The target was a ketosteroid isomerase homolog from Gammaproteobacteria.

Target sequence: MTDQDHAKQIRQLIDGWSQAVARKDVGAIMQFYSPPLRAFDAIGPLQFQSRDAYQQHWQHCMTFCPGEFRFEVHQLDVQADNELAFCHFLNYGGGTDSEGQLHLCWLRCTQCWQLQPDGWKIIHEHFSVPVDMKSGKGQFDLKPDGL

Starting nanobody, numbered sequentially rather than by an antibody scheme: QVQLQESGGGLVQPGSSLRLSCAASGFDFDFVFFHWVRQAPGKGPEWVSIIMQIFDMKNYATSVKGRFSISRDNPSKTLYLQMNSLRPEDSAVYYCARDDQLLPEEEILANLEDYRGQGTQVTVSS

Structure prediction before any mutation:
């Protein structure tokens, strides 16, 4: 298989992953992750060092959005060989809170994938927003140029 | 020093409303999550509500949903709990608790002394 064929596989996996997130299926979401995992989310603890801890975080965050959920991958770039892949994209996502209000924001995302005996798995994931240096706050209101 | 001070409790009749306040100092109010937790005499603590720093997203225990509303005012460094349609089973000491890690509710409850203020008593009695 060529590097282009591996990148196509990763794009298809990312599509399946994003659909699992959009339907809030934490069980299906976690199937994409390797048990050895290091993840950095935009909120909460500094890091997650296991799939179990990251699963609990996903479950906890989903409780804030009991209504409809959106999770879109934009400007996806994938580079892959036969053993490793990485990608980066902008995530447009969020959900409907208990008061019926939809909250959407843009996050930056990087994923690192590794081919394991049972298929390609995420071994590292990083969500972030820029910090506003004046306030010290994360900038959840930024958006891509031209949008 | 980190300090949380709950106030606004009292003795009220069933069906009444109360607004609790939690004044905070000694930390960056804007960068933490806040919980309300309550504890009735002789019982374990019960989680009531959380407010996130992001978009003020909120969640509630099933027993209070639709009756209680959490809010905060960042300029005044004050957290609020509006309690409507109060019932005798809402009688408890109410605590605010700070959470800078988005901890699971069970961890907040298990280590409540590490996160809470002194509490304010709410008594709902005819």

Every structure here was modeled, and every verdict on binding is a prediction from a computed interface score, not a measurement.

The first variant combined F31N, F55M and Q101R, and it was level with the starting nanobody by the score. In CDR1, Asn31 only grazed the target's Gly136 and Lys137, where Phe31 had rested. In CDR2, Met55 kept the packing against target His103 and Cys105 and added a backbone hydrogen bond to that histidine. The binder's Arg101 settled against target Pro45, and its Tyr60 gained a hydrogen bond to target Glu99. These contacts brought no net advantage, so the start remained the working design.

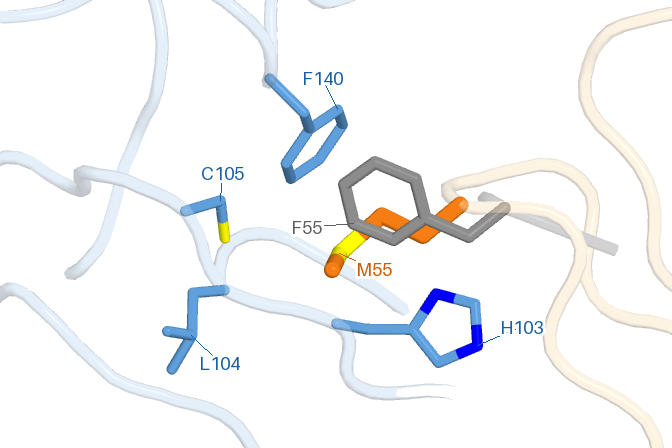
F55M is shown near target His103, Leu104, Cys105 and Phe140, with the old side chain gray, the new one orange and the target's residues blue. Throughout, dashed lines are the polar contacts of just the one model drawn; the description keeps to bonds found in a majority of the models.

N59S, L103V and E105S together underperformed in silico. Ser59 still lay against target Phe64 but lost the hydrogen bonds that Asn59 had made to target Thr63, plausibly because serine is shorter. In CDR3, Val103 lost a backbone hydrogen bond to target His60, while position 105 had no lasting contact before or after.

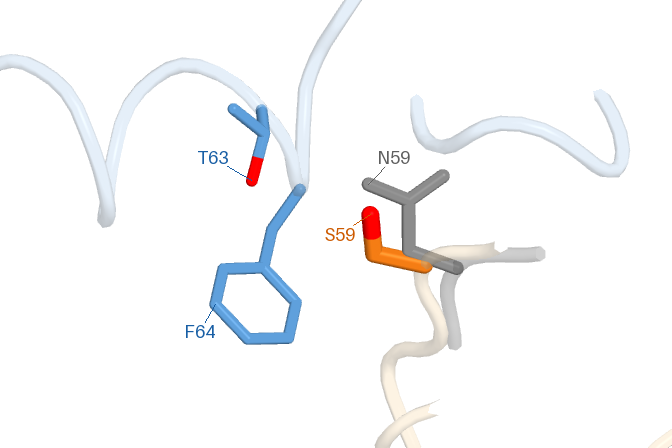
N59S is shown beside target Thr63 and Phe64.

L103F alone made little difference to the score and was not kept. It too gave up the backbone hydrogen bond to target His60. That bond therefore seemed dispensable, which cast suspicion on N59S in the previous variant without proving it responsible.

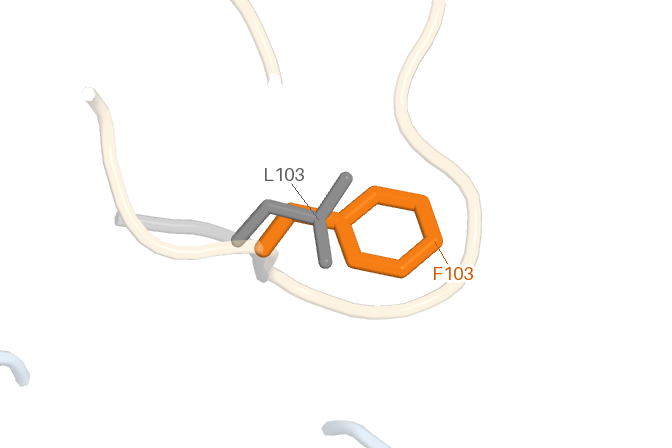
L103F is shown with no target residue near enough to draw.

With I50M, the nanobody performed about as before in silico, and Ile50 stayed. Both side chains lay against target Phe64, suggesting that flexible methionine could supply similar nonpolar contact while adding nothing.

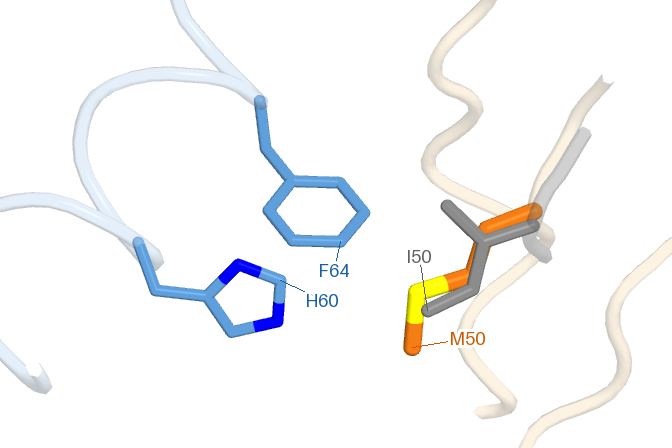
I50M is shown with target His60 and Phe64.

F55E was expected to hurt binding severely. Phe55 had nestled against target His103 and Cys105, whereas the glutamate variant could not be placed reliably on the target. A likely reason is the cost of taking a charged group out of water and putting it where a nonpolar ring had been.

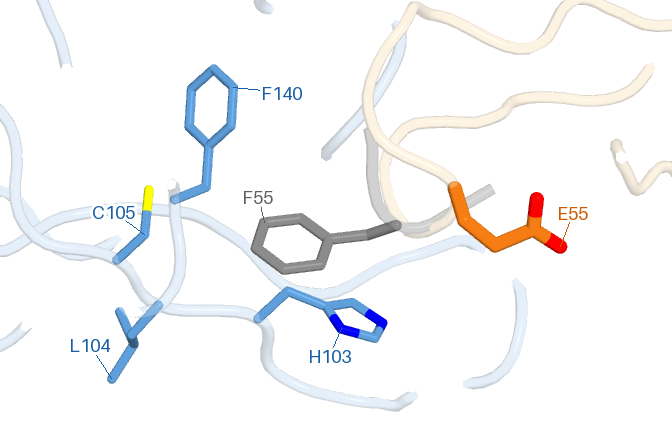
F55E is shown alongside target His103, Leu104, Cys105 and Phe140.

The combination of M57L, L102I and E105D was far inferior by the score. The binder's Met57 had touched target Phe64 and His103, and its Leu102 had sat against target Ile43, His60 and Phe64. No dependable complex emerged, so no single mutation could be blamed. Each looked conservative, but changes in length or branching can spoil a close fit.

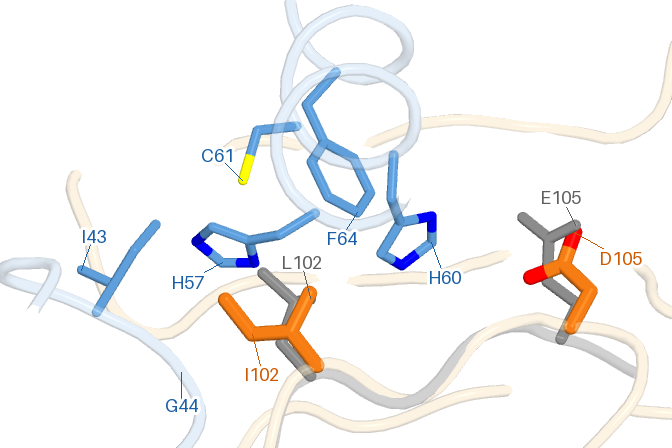
L102I and E105D are shown with target Ile43, His57, His60, Cys61 and Phe64.

A variant carrying M52R, L102F and E105P also underperformed badly in silico, leaving its binding geometry uncertain. The binder's Met52 and Leu102 had both leaned on target Phe64. Bringing a charged arginine to that nonpolar patch was one plausible cause, though it was not tested alone.

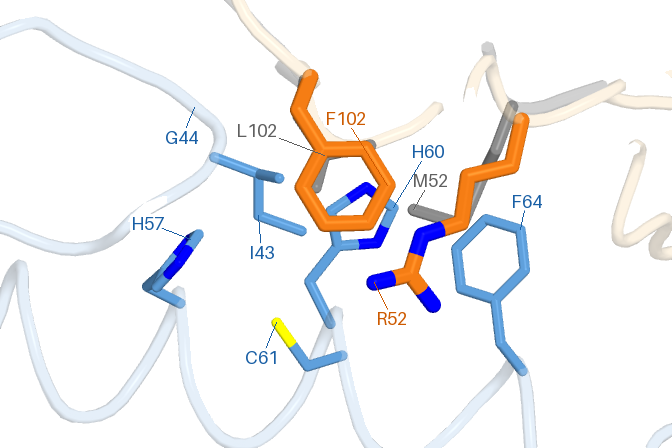
L102F and M52R are shown with target Ile43, His57, His60, Cys61 and Phe64.

On its own, F31N outperformed the start in silico and became the working design. Asn31 made only glancing contact with target Gly136 and Lys137, so lost packing accompanied the gain and did not explain it. Perhaps a small polar group suited this lysine-bearing loop better than a ring. The first variant had contained the same mutation, suggesting that its companions there had masked the benefit.

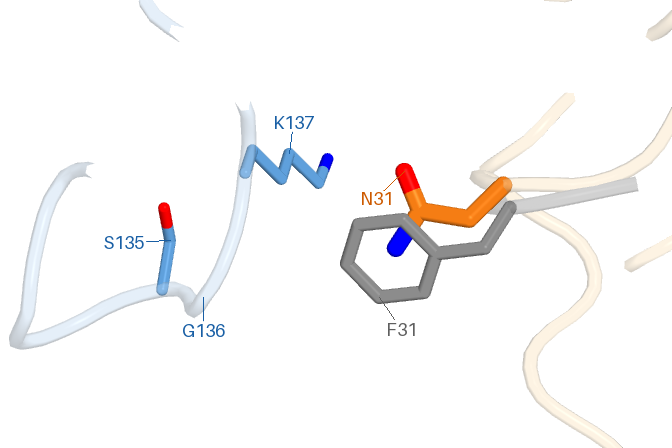
F31N is shown next to target Ser135, Gly136 and Lys137.

Adding I54Y, M57L, N59F and L102S was expected to hurt greatly, and no trustworthy arrangement of the two proteins was found. Ile54 had contacted target Ile43 and Phe140, while the other three binder residues had all met target Phe64. Phenylalanine lacks the hydrogen-bonding amide of Asn59, and serine offers little of the nonpolar surface of Leu102, so several losses may have accumulated.

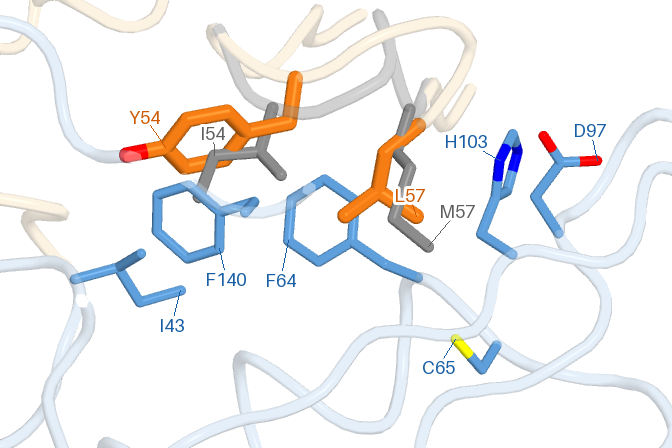
I54Y and M57L are overlaid on the earlier design's pose, near target Ile43, Phe64, His103 and Phe140.

M52W, F55Q and K58Y gave a variant far inferior by the score, with no reliable placement on the target. Lys58 had formed a salt bridge with target Glu99 and a backbone hydrogen bond to target Ser98. Removing its charge, crowding target Phe64 with tryptophan, or presenting polar glutamine to target His103 and Cys105 could each have contributed.

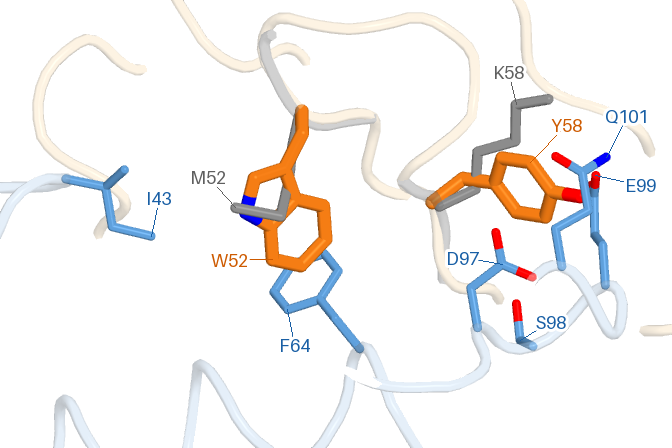
M52W and K58Y are overlaid on the earlier design's pose, near target Ile43, Phe64, Ser98 and Glu99.

The single mutation I50L underperformed the working design in silico. Leucine met target Phe64 just as isoleucine had, so the contacts offered no explanation. Since methionine had been tolerated, the particular shape of leucine may have mattered.

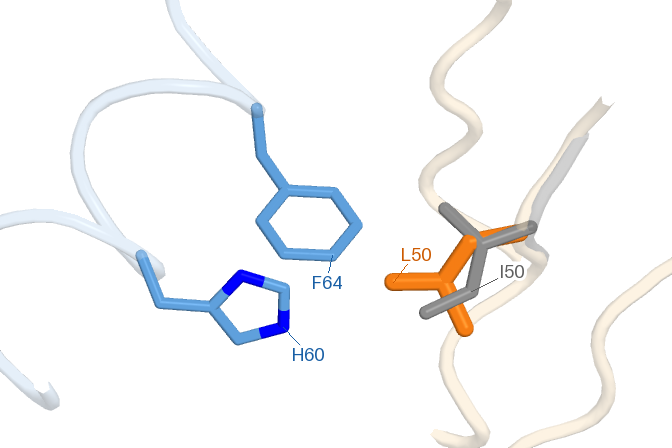
I50L is shown beside target His60 and Phe64.

Together, Q53A, L102F and P104T were superior by the score, and all three entered the working design. Leu102 had been touching only target His60 and Phe64. Phe102 also reached target Ile43, His57 and Cys61, and made a backbone hydrogen bond to His60. Thr104 pressed against that same histidine, which Pro104 had merely brushed, and the binder's Asn31 now rested on target Lys137. Position 53 made no stable contact in either form.

The larger ring probably filled the space beside the target's helix more completely, although the credit belonged to the group. L102F had also appeared in the poor variant containing M52R, a reminder that a bad combination does not condemn each member.

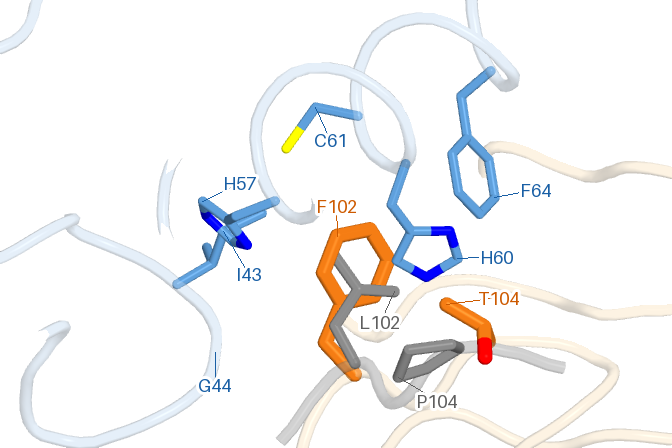
L102F and P104T are shown among target Ile43, His57, His60, Cys61 and Phe64.

N31D was expected to hurt and was set aside. Asp31 kept the packing against target Lys137 and added a salt bridge to it, while the binder's Asn59 gained a hydrogen bond to target Thr63. These contacts did not account for the decline. An exposed ion pair often yields little, and a second acid beside the binder's Asp30 may have carried a cost.

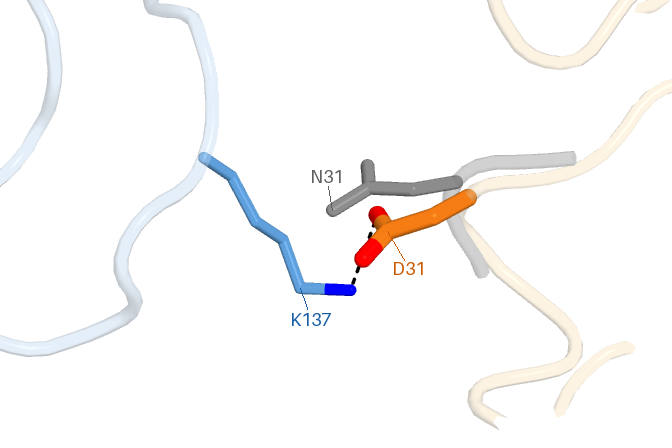
N31D is shown with target Lys137.

At the same position, N31Y was inferior by the score. Tyrosine lay against target Lys137, as asparagine had, and gained no new partner for its bulk. With phenylalanine and aspartate also disfavored, this site appeared to prefer a small, neutral side chain.

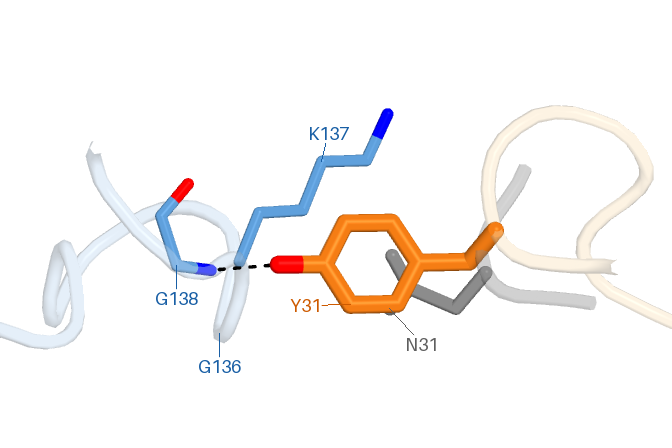
N31Y is shown near target Gly136, Lys137 and Gly138.

The F55Y variant underperformed in silico. In the working design, Phe55 touched target Phe140 as well as His103 and Cys105. Tyr55 kept the latter two contacts but exchanged the packing against Phe140 for a hydrogen bond to its backbone. As the glutamate result had suggested, nonpolar contact seemed more valuable here than a polar group.

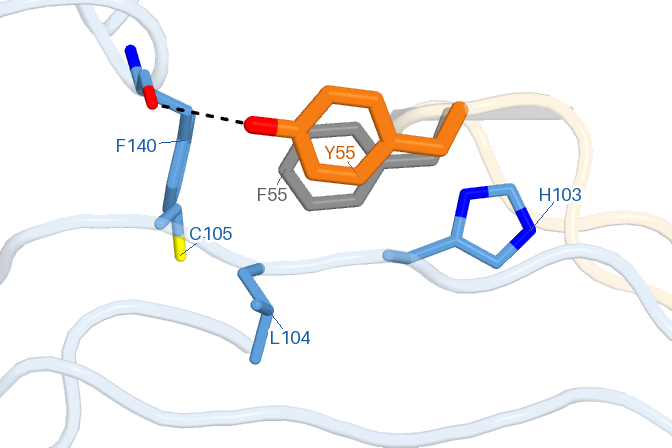
F55Y is shown with target His103, Leu104, Cys105 and Phe140.

F33H, M52L, F55M and E105P were jointly expected to help, and all four were kept. Leu52 preserved the contact with target Phe64, and Met55 those with target His103, Cys105 and Phe140. His33, like the phenylalanine before it, had no persistent partner on the target, and Pro105 just skimmed target His60. New packing appeared elsewhere, with the binder's Ile54, Tyr60 and Phe102 meeting target Ile43, Glu99 and Gly44, respectively. The loops may have settled into a closer fit, but no one mutation could be credited.

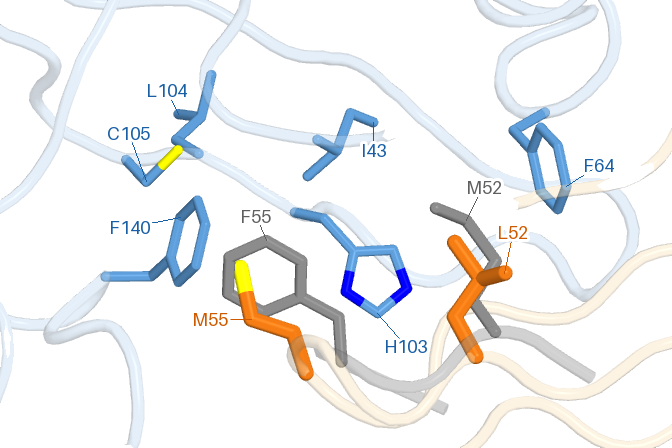
F55M and M52L are shown with target Ile43, Phe64, His103, Cys105 and Phe140.

That variant was the best overall and far superior to the start by the score, with a confidently modeled interface. It carried F31N, F33H, M52L, Q53A, F55M, L102F, P104T and E105P.

Final sequence: QVQLQESGGGLVQPGSSLRLSCAASGFDFDNVHFHWVRQAPGKGPEWVSIILAIMDMKNYATSVKGRFSISRDNPSKTLYLQMNSLRPEDSAVYYCARDDQFLTPEEILANLEDYRGQGTQVTVSS

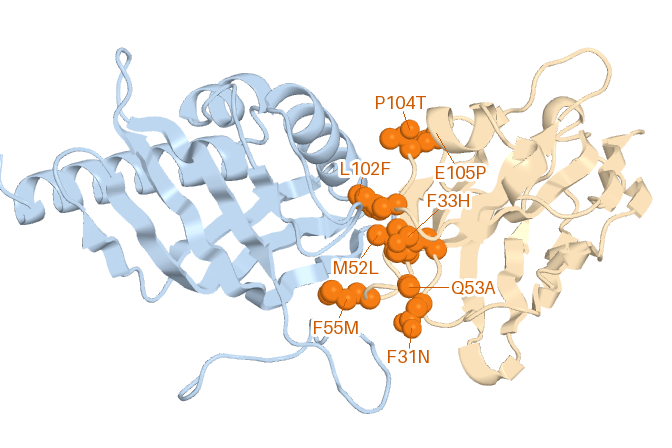
The whole final complex is shown with the target pale blue, the binder pale orange and the side chains that differ from the start as orange spheres.

For this target, the predictions favored a largely nonpolar interface built from CDR2 and CDR3. The binder's Ile50, Leu52, Asn59 and Phe102 gathered around target Phe64, with the aromatic ring at 102 also reaching target Ile43, Gly44, His57, His60 and Cys61. The binder's Thr104 and the backbone of its Leu103 engaged target His60 as well. Hydrophobic side chains at binder positions 54, 55 and 57 covered target Ile43, His103, Cys105 and Phe140, with methionine or phenylalanine suiting position 55.

Around that core, the favored design kept polar links from binder Asn59 to the backbone of target Thr63, and from binder Lys58 and Tyr60 to target Glu99. Its Asp30 lay against target Lys137, with a small, neutral asparagine preferred next door at 31. The predictions argued against an acid or a hydroxyl-bearing ring at binder position 55, an aromatic or acidic residue at 31, and leucine at 50. Less certainly, because they were tried only in combinations, they also disfavored arginine or tryptophan at 52, isoleucine or serine at 102, and replacing Met57, Lys58 or Asn59.